# Shaping an antibody interface against a HypC-family chaperone

The surface this antibody covers combines a largely hydrophobic patch of strands and loops with the target's N-terminal segment and a neighboring helix. The target is a HypC/HybG/HupF family hydrogenase formation chaperone from Candidatus Woesearchaeota, and the binder is an antibody Fv. All structures and binding outcomes described here come from computation, and none has been measured.

Target sequence: MCLAIPGRIISISNKEAKADFGGVLRSVRLDFIDAKQGDFVLVHAGFAIAKLEEEEALSSLKTVKEAEERGQR

Starting design: VH: QVQLVQSGPEVKKPGASVKVSCKASGYTFTSHFISWVRQAPGQGLEWLGWILPSRGFTNYAQKFQGRVTMTTDTSTSTASMELRSLRSDDTAVYYCARGLDIEEARYGGLPANKLDPWGQGTLVTVSS VL: DIQMTQSPVSLSASVGDRVTITCRASQSVGSELNWYQQKPGRAPKLLIYYASRLQTGGPSRFSGRGSETEFSLTISSLQPEDFATYYCQQEYNSPLTFGQGTKLEIK

Predicted starting complex, target first:
Amino acid sequence: MCLAIPGRIISISNKEAKADFGGVLRSVRLDFIDAKQGDFVLVHAGFAIAKLEEEEALSSLKTVKEAEERGQR
Amino acid sequence: QVQLVQSGPEVKKPGASVKVSCKASGYTFTSHFISWVRQAPGQGLEWLGWILPSRGFTNYAQKFQGRVTMTTDTSTSTASMELRSLRSDDTAVYYCARGLDIEEARYGGLPANKLDPWGQGTLVTVSS
Amino acid sequence: DIQMTQSPVSLSASVGDRVTITCRASQSVGSELNWYQQKPGRAPKLLIYYASRLQTGGPSRFSGRGSETEFSLTISSLQPEDFATYYCQQEYNSPLTFGQGTKLEIK
């Protein structure tokens, strides 16, 4: 699967956030965009660089889940 | 066709500054990060930082923090990198390279995290 | 910083050989790993991105594999024009970092 997984902002402290990438938590820097808890973001090199609309993010997550189900042996 | 064309070679003395420019054509300049990477003679590749022209966002490698400034001029589609307080070990070929398309990443769901294309390189020689 | 370690540092092979170059990351980079080819006196050229995707116009004899910390680049049938230095590079976290390079010499 080559699709990027969007991260959902779980919590924010200063200019750093914890984000959930399909069940994997990762620290993400918020130097460049205004994001709040619950937002979906694209991440590049550890930085949130864009917010995704919820529909787009949920569609991307659905595609990843379907690909994982097809890739199961 | 996408091109990055860099300014010509530079010879500098220790303590001076150098500014290398990189003129882009053939794509939407403001939507892509530009990275700067250098290569000392006979050595590997070392990333200095990137800039996003649309927002002026910059991130520099810690090694160069305080000595490097990256800027863009969107009216001429030109990125520039200035390195100050030059030392002899700053002698290298300096490359600009086009990075992630933030607009395609936002709507495509598949960011192309890659450096393509690269400029032809600019030799900066620092000697006393 | 994420260190990228390539193996071997150099190798020699014959036209037609299958060669594999490896790249190890000091921590997981997911699939955010690229491969570049650089010939003497020229800028690096992208071959593989996102671990396994061949760049448009790249020769099909090049393939990439791996995820997380272990990656490889394979040339299925070595050609004379493949004489170059190959670099892996991660884009998972700033600073972006490259492996030290693998010089491929053709016998």
């Amino acid at each position: 699967m080559c699709l990027a997984i969007p991260g959902r902002i779980i919590s924010i402290s200063n200019k750093e956030a914890k984000a959930d990438f399909g069940g994997v938590l990762r620290s993400v820097r918020l130097d460049f965009i205004d994001a709040k808890q619950g937002d979906f973001v694209l991440v590049h090199a550890g930085f949130a660089i864009a917010k995704l609309e919820e529909e787009e993010a949920l569609s991307s997550l659905k595609t990843v889940k379907e690909a994982e189900e097809r890739g199961q042996r | 066709q996408v091109q990055l064309v860099q300014s010509g070679p530079e010879v500098k003395k220790p303590g001076a500054s150098v500014k290398v420019s990189c003129k882009a054509s053939g794509y939407t300049f403001t939507s892509h990060f530009i990275s700067w990477v250098r290569q000392a003679p006979g050595q590997g590749l070392e990333w200095l930082g990137w800039i996003l022209p649309s927002r002026g966002f910059t991130n520099y490698a810690q090694k160069f923090q305080g000595r490097v400034t990256m800027t863009t001029d969107t009216s001429t589609s030109t990125a520039s990198m200035e390195l100050r307080s030059l030392r002899s070990d700053d002698t290298a070929v300096y490359y600009c390279a086009r990075g992630l398309d933030i607009e395609e990443a936002r709507y495509g769901g598949l960011p192309a995290n890659k450096l393509d294309p690269w400029g032809q390189g600019t030799l900066v020689t620092v000697s006393s | 910083d994420i260190q990228m370690t390539q193996s071997p540092v150099s190798l020699s092979a014959s036209v037609g050989d299958r060669v594999t170059i490896t790249c190890r990351a000091s921590q997981s980079v997911g699939s955010e790993l690229n491969w570049y080819q650089q010939k003497p006196g020229r800028a690096p050229k992208l071959l593989i991105y996102y671990a396994s995707r061949l760049q448009t116009g790249g020769p099909s004899r090049f393939s990439g594999r791996g995820s997380e910390t272990e990656f490889s680049l394979t040339i299925s049938s070595l050609q004379p024009e493949d004489f170059a230095t190959y670099y892996c590079q991660q884009e998972y976290n700033s600073p972006l970092t490259f492996g030290q390079g693998t010089k491929l010499e053709i016998k």

Residues are numbered sequentially along each chain, without an antibody numbering scheme. Each trial edits the best design so far, called the reference, and is compared with it.

## The heavy-chain loops and the hydrophobic patch

Trial 1 combines heavy-chain F57E/A105K/R106W with light-chain E91Y. Heavy-chain Phe57 rests on target Phe32, heavy-chain Ala105 and Arg106 graze the area around target Leu42, and light-chain Glu91 lies against target His44. The modelled interaction gets much weaker, and no reliable pose emerges. A charge beside Phe32 or crowding by larger side chains could be responsible, but the edits cannot be separated.

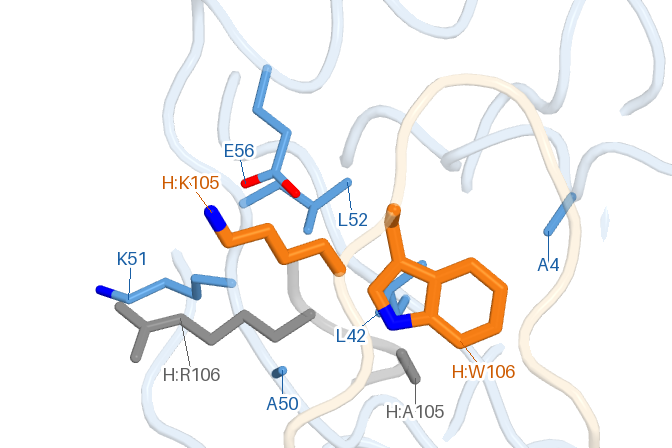
Heavy-chain R106W/A105K is overlaid on the reference pose near target Leu42, Leu52 and Glu56, with old side chains gray, new ones orange and target residues blue. Throughout, dashed lines are the polar contacts of just the one model drawn; the text follows the consensus of the predictions, so the two can differ.

Trial 2 makes heavy-chain R55K/G108S, at CDR-H2 and CDR-H3 positions with no consistent target contact. The modelled interaction strengthens, and this becomes the reference. Lys55 now brushes target Ile49 and Ala50, while Ser108 brushes Ser60 and Thr63 on the target helix. Heavy-chain Arg106 settles against target Glu56, and heavy-chain Leu110 leaves target Cys2. Replacing a flexible glycine may steady CDR-H3, although either edit could account for the gain.

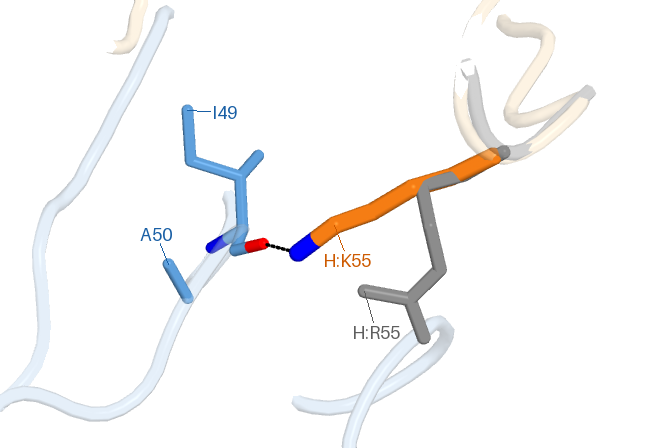
Heavy-chain R55K appears beside target Ile49 and Ala50, with the earlier binder overlaid on the new pose.

Trial 3 introduces heavy-chain F57Y/N59S. Phe57 contacts target Phe32, Ile33 and Ile49, and Asn59 contacts target Phe47. The modelled interaction is essentially unchanged, so the reference stays. Tyr57 retains Phe32 and Ile49, Ser59 retains Phe47, and contacts gained elsewhere include a backbone hydrogen bond between heavy-chain Gly109 and target Ala4. An aromatic ring and a small polar group apparently do much the same work as before.

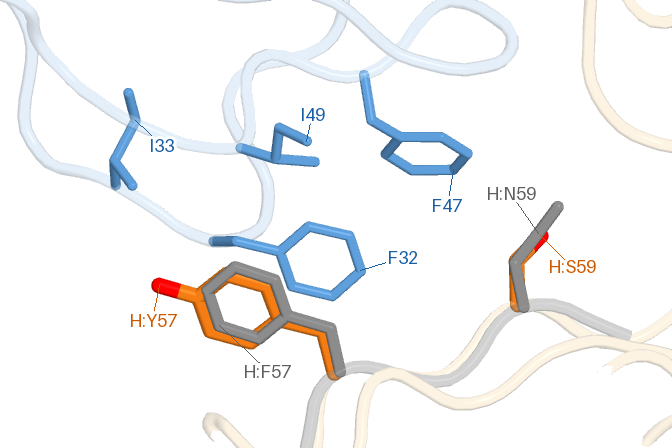
Heavy-chain F57Y/N59S is shown with target Phe32, Ile33, Phe47 and Ile49.

Trial 4 makes heavy-chain F57Y/N59S/L115S, repeating that pair at the hydrophobic patch and replacing a CDR-H3 leucine with no lasting target contact. The result is a stronger modelled interaction, and all three edits carry forward. Light-chain Glu32 gains a salt bridge to target Arg26, and light-chain Leu96 meets target Ala45. Target His44 loses its contacts with heavy-chain Asn113 and light-chain Glu91. Comparison with trial 3 isolates L115S as the difference in this background. Since Ser115 also makes no regular target contact, it probably acts indirectly, perhaps through loop shape or the pairing of the chains.

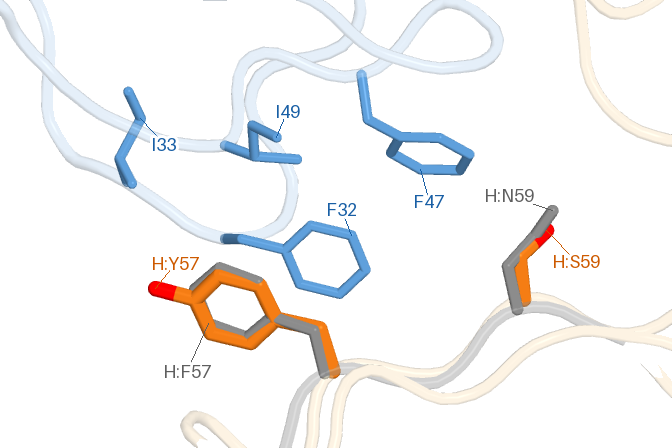
Target Phe32, Ile33, Phe47 and Ile49 are drawn around heavy-chain F57Y/N59S in trial 4.

## Around target His44 and the N-terminus

Trial 5 joins heavy-chain F33M to light-chain G30N/S31H/Y50W. Heavy-chain Phe33 sits against target His44 and Ile49, and light-chain Tyr50 against target Leu3, while the other two positions lack steady contacts. The modelled interaction weakens. Yet Met33 keeps both partners, the new tryptophan covers target Cys2 and Leu3, and light-chain Asn30 and His31 skim target Met1. These contacts do not explain the loss.

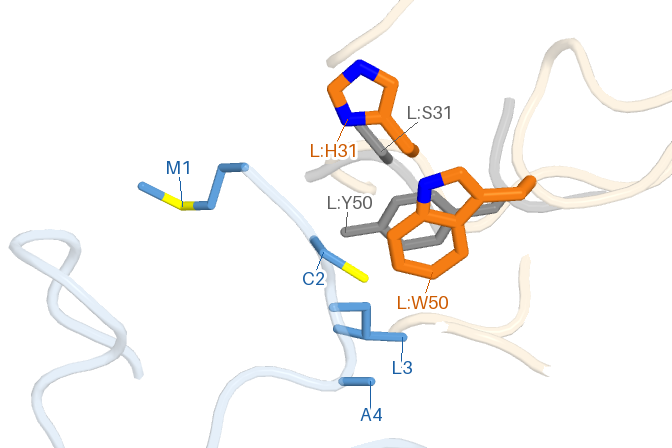
Light-chain Y50W/S31H is shown beside target Met1, Cys2, Leu3 and Ala4.

Trial 6 changes CDR-H3 with heavy-chain L100Y/E103L/R106L/N113G. Leu100 touches target His44, and Arg106 lies on target Leu52 while forming a salt bridge with target Glu56. Glu103 and Asn113 have no regular target partner. This variant has a weaker modelled interaction. The pose shifts, with Tyr100 still on His44, Leu106 on target Leu42, and heavy-chain Leu110 off target Val64. Leucine can mimic arginine's hydrocarbon stem but not its charge, so the missing salt bridge is a plausible contributor.

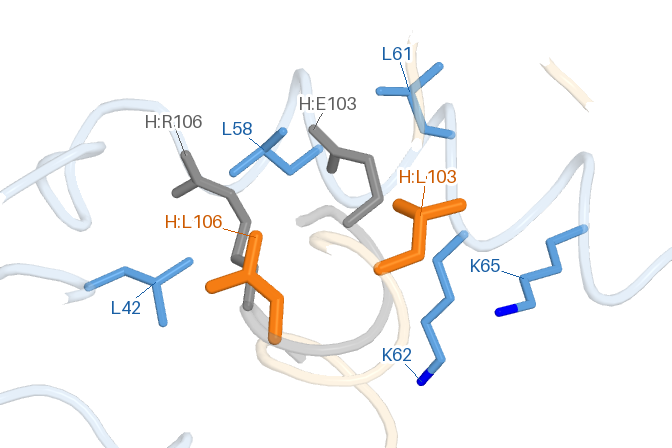
Heavy-chain R106L/E103L is drawn with target Leu42, Leu58 and Leu61, with the earlier binder overlaid on the new pose.

Trial 7 pairs heavy-chain Y107D with light-chain Y50V. The first tyrosine grazes target Glu56, and the second rests on target Leu3. The modelled interaction stays about level, and neither edit is kept. Val50 preserves the Leu3 contact, suggesting that a smaller hydrophobic group can serve there. Asp107 brings a negative charge close to Glu56, but the pair shows no clear net penalty.

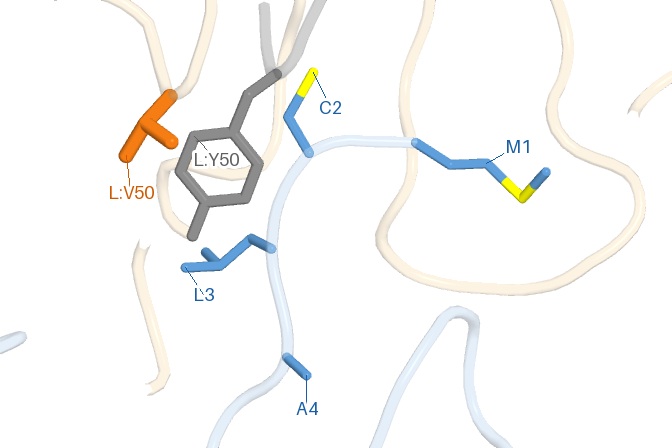
Light-chain Y50V appears with target Met1, Cys2, Leu3 and Ala4.

Trial 8 makes heavy-chain W50R/G109P. Trp50 lies against target Phe32, Ala45 and Phe47, while Gly109 lightly touches target Ala4, Ser60 and Val64. The modelled interaction becomes far weaker, and the binder cannot be placed with confidence. Arginine probably suits this nonpolar patch poorly, and proline may deny CDR-H3 a backbone shape that glycine allows.

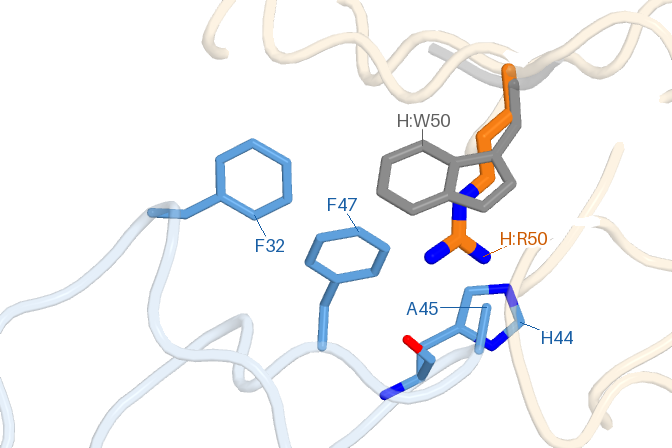
Heavy-chain W50R is overlaid on the reference pose among target Phe32, His44, Ala45 and Phe47.

## CDR-L3 and target Arg26

Trial 9 combines heavy-chain L100V/A105D with light-chain Y92K/N93T. Heavy-chain Leu100 contacts target His44, and Ala105 in the same loop grazes target Leu42. Light-chain Tyr92 lies against target Arg26 and makes backbone hydrogen bonds with it and target Gly46, while neighboring Asn93 brushes the same area. The modelled interaction weakens sharply, leaving no dependable pose. Lysine beside the positive Arg26 and aspartate near the nonpolar Leu42 are both possible causes.

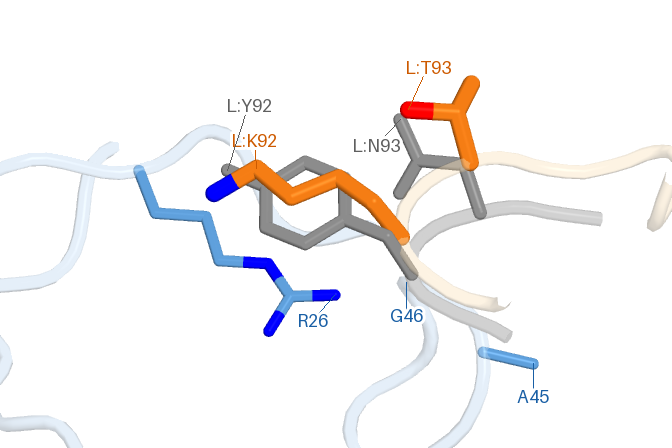
Light-chain Y92K/N93T is overlaid on the reference pose beside target Arg26, Ala45 and Gly46.

Trial 10 replaces two aromatic rings through heavy-chain Y57L and light-chain Y92V. These tyrosines contact target Phe32 and Arg26, respectively. A much weaker modelled interaction follows. In a shifted pose, Leu57 meets target Asp31, and Val92 loses the hydrogen bonds that tyrosine made. Heavy-chain Trp50 also leaves Phe32, and light-chain Glu32 loses its salt bridge to Arg26. One or both rings may therefore help position the surrounding contacts.

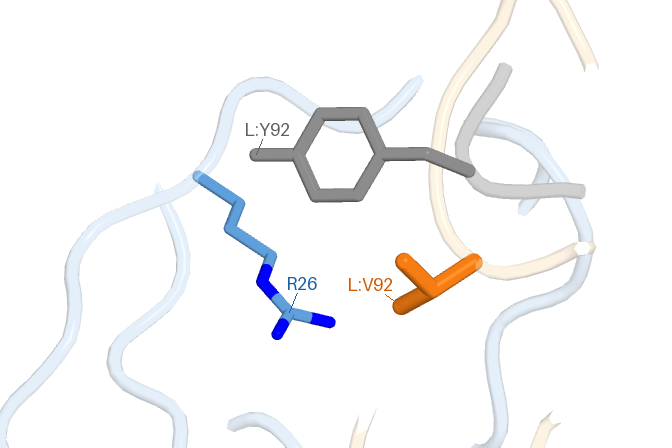
Light-chain Y92V is shown next to target Arg26.

## CDR-H3 and the adjoining light-chain loops

Trial 11 makes heavy-chain S31R/L100H/E103L. Of the old residues, only Leu100 has a steady target partner, His44. There is little change in the modelled interaction, and the reference stands. The pose nevertheless moves, bringing heavy-chain His100 and Ala105 onto target Leu3 and heavy-chain Arg106 onto target Leu42. Losses, including heavy-chain Ile102 on target Ile49 and light-chain Tyr50 on Leu3, may offset these gains.

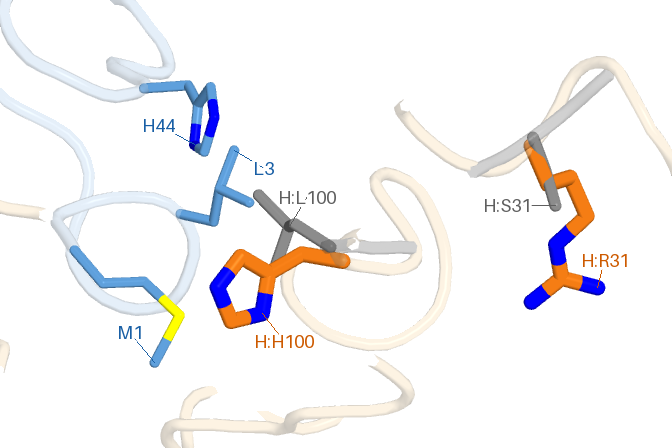
Heavy-chain L100H/S31R appears with target Met1, Leu3 and His44.

Trial 12 pairs heavy-chain L110E with light-chain E32Q. Leu110 lies along the target helix at Thr63, Val64 and Ala67, while Glu32 touches target Leu3 and pairs with target Arg26. The modelled interaction gets weaker. Glu110 trades the helix packing for a backbone hydrogen bond with target Cys2, and neutral Gln32 only skims Arg26. The cost may come from losing the salt bridge, from placing an acid near a mostly nonpolar surface, or from both.

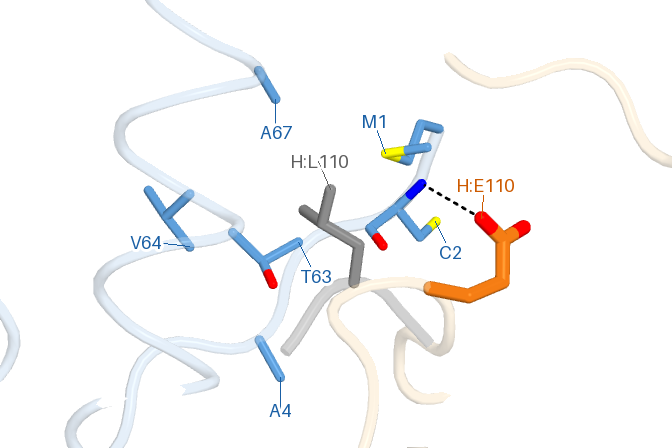
Heavy-chain L110E is drawn with target Cys2, Thr63, Val64 and Ala67.

Trial 13 introduces heavy-chain S31R/L100H/L110Q/K114T. Leu100 contacts target His44 and Leu110 the target helix, whereas Ser31 and Lys114 make no persistent target contact. The modelled interaction grows stronger, making this the reference. In the shifted pose, His100 spans target Leu3 and His44. Heavy-chain Ala105 gains target Leu3 and Ala4, and heavy-chain Arg106 gains target Leu42. Gln110 only brushes target Ala4 and Ala67, so leucine's helix packing appears dispensable. Trial 11 shares S31R/L100H, which suggests that the difference lies in L110Q, K114T or the retention of heavy-chain Glu103, alone or in combination.

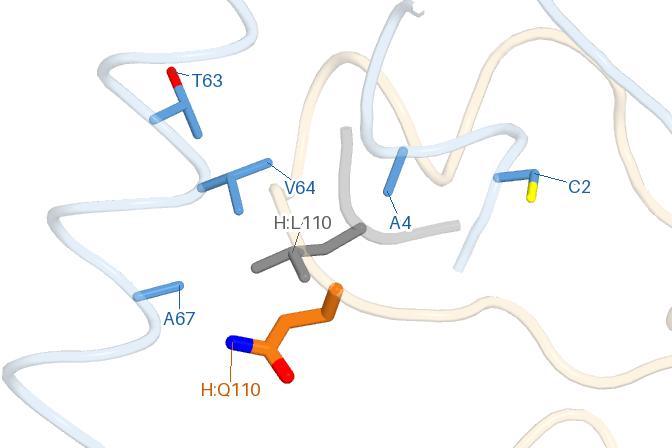
Heavy-chain L110Q is shown with target Ala4, Thr63, Val64 and Ala67.

Trial 14 combines heavy-chain Y107W/S108G with light-chain Y92F. Both heavy-chain residues graze target Thr63, and light-chain Tyr92 engages target Arg26 and Gly46. The modelled interaction comes out weaker. Phe92 keeps the Arg26 packing and the Gly46 bond but loses the hydrogen bond with Arg26. Trp107 skims target Glu56 and Ser60, Gly108 hydrogen-bonds to Ser60, and heavy-chain Ala105 leaves target Ala4. Either the missing tyrosine hydroxyl or an altered CDR-H3 could explain the decline.

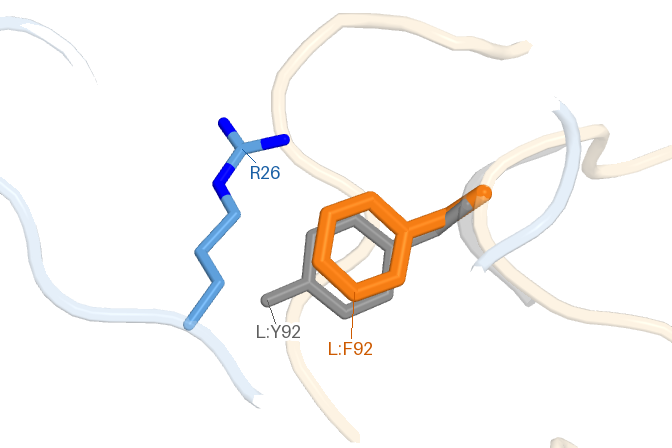
Light-chain Y92F appears beside target Arg26.

Trial 15 makes heavy-chain Q110D and light-chain S94R. Gln110 lightly touches target Ala4 and Ala67, and Ser94 shares a backbone hydrogen bond with target Ala45. The modelled interaction is far weaker, with no trustworthy pose. A bulky arginine may prevent the two backbones from approaching. Alternatively, an acid at heavy-chain position 110 may be unfavorable, consistent with trial 12.

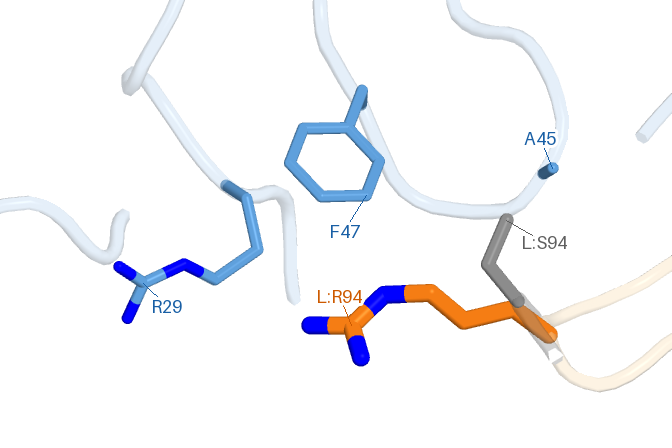
Light-chain S94R is drawn with target Arg29, Ala45 and Phe47.

Trial 16 joins heavy-chain L52A/S108Q/P111D to light-chain Y50L. Heavy-chain Leu52 and Ser108 graze target Ile49 and Thr63, respectively, while heavy-chain Pro111 and light-chain Tyr50 both rest on target Met1. The modelled interaction weakens greatly. The pose moves, none of the new heavy-chain residues holds a target contact, and light-chain Leu50 lies on target Cys2. Heavy-chain His100 and Ala105 also lose their packing on the target's N-terminal segment. Exchanging a rigid, nonpolar proline for aspartate may disrupt the loop, although this edit is not isolated.

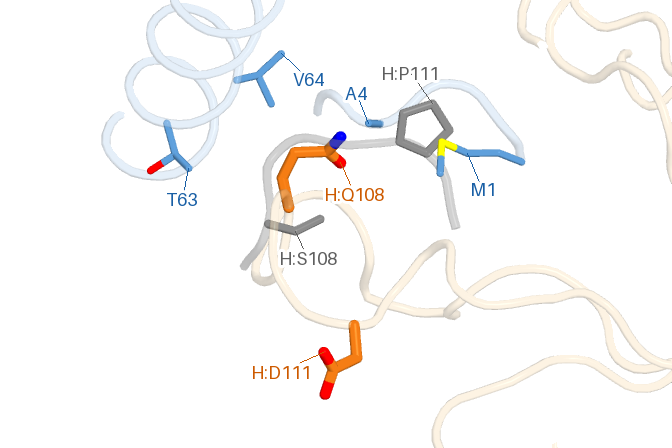
Heavy-chain S108Q/P111D is shown with target Met1, Ala4, Thr63 and Val64.

## The whole interface

The best design overall comes from trial 13 and includes the edits of trials 2 and 4. It carries heavy-chain S31R/R55K/F57Y/N59S/L100H/G108S/L110Q/K114T/L115S with an unchanged light chain. Its modelled interaction is far stronger than that of the starting design, and its interface is predicted with confidence.

Final design: VH: QVQLVQSGPEVKKPGASVKVSCKASGYTFTRHFISWVRQAPGQGLEWLGWILPSKGYTSYAQKFQGRVTMTTDTSTSTASMELRSLRSDDTAVYYCARGHDIEEARYSGQPANTSDPWGQGTLVTVSS VL: DIQMTQSPVSLSASVGDRVTITCRASQSVGSELNWYQQKPGRAPKLLIYYASRLQTGGPSRFSGRGSETEFSLTISSLQPEDFATYYCQQEYNSPLTFGQGTKLEIK

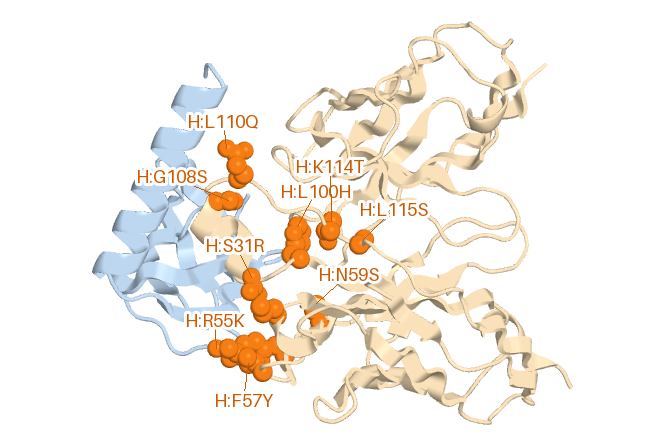
The whole final complex shows the target in pale blue and the binder in pale orange, with side chains that differ from the start as orange spheres.

The predictions favor aromatic side chains at heavy-chain positions 33, 50 and 57, which together cover target Phe32, His44, Phe47 and Ile49. At target Arg26 they favor a salt bridge from light-chain Glu32, with packing and hydrogen bonding from light-chain Tyr92. That tyrosine and the small light-chain Ser94 also bond to the target backbone at Gly46 and Ala45.

In the favored CDR-H3, His100 spans target Leu3 and His44, a small Ala105 fits against target Leu3 and Ala4, and Pro111 meets target Met1. Heavy-chain Arg106 supplies both packing for target Leu42 and Leu52 and a positive charge for target Glu56. Serine is preferred to leucine at heavy-chain position 115, despite lacking a steady target contact.

Because the edits come in groups, most single-position preferences remain inferences. With that limit, the predictions argue against charges on the hydrophobic patch, acids at heavy-chain positions 110 and 111, a large basic residue at light-chain position 94, replacement of light-chain Tyr92, and removal of either salt bridge.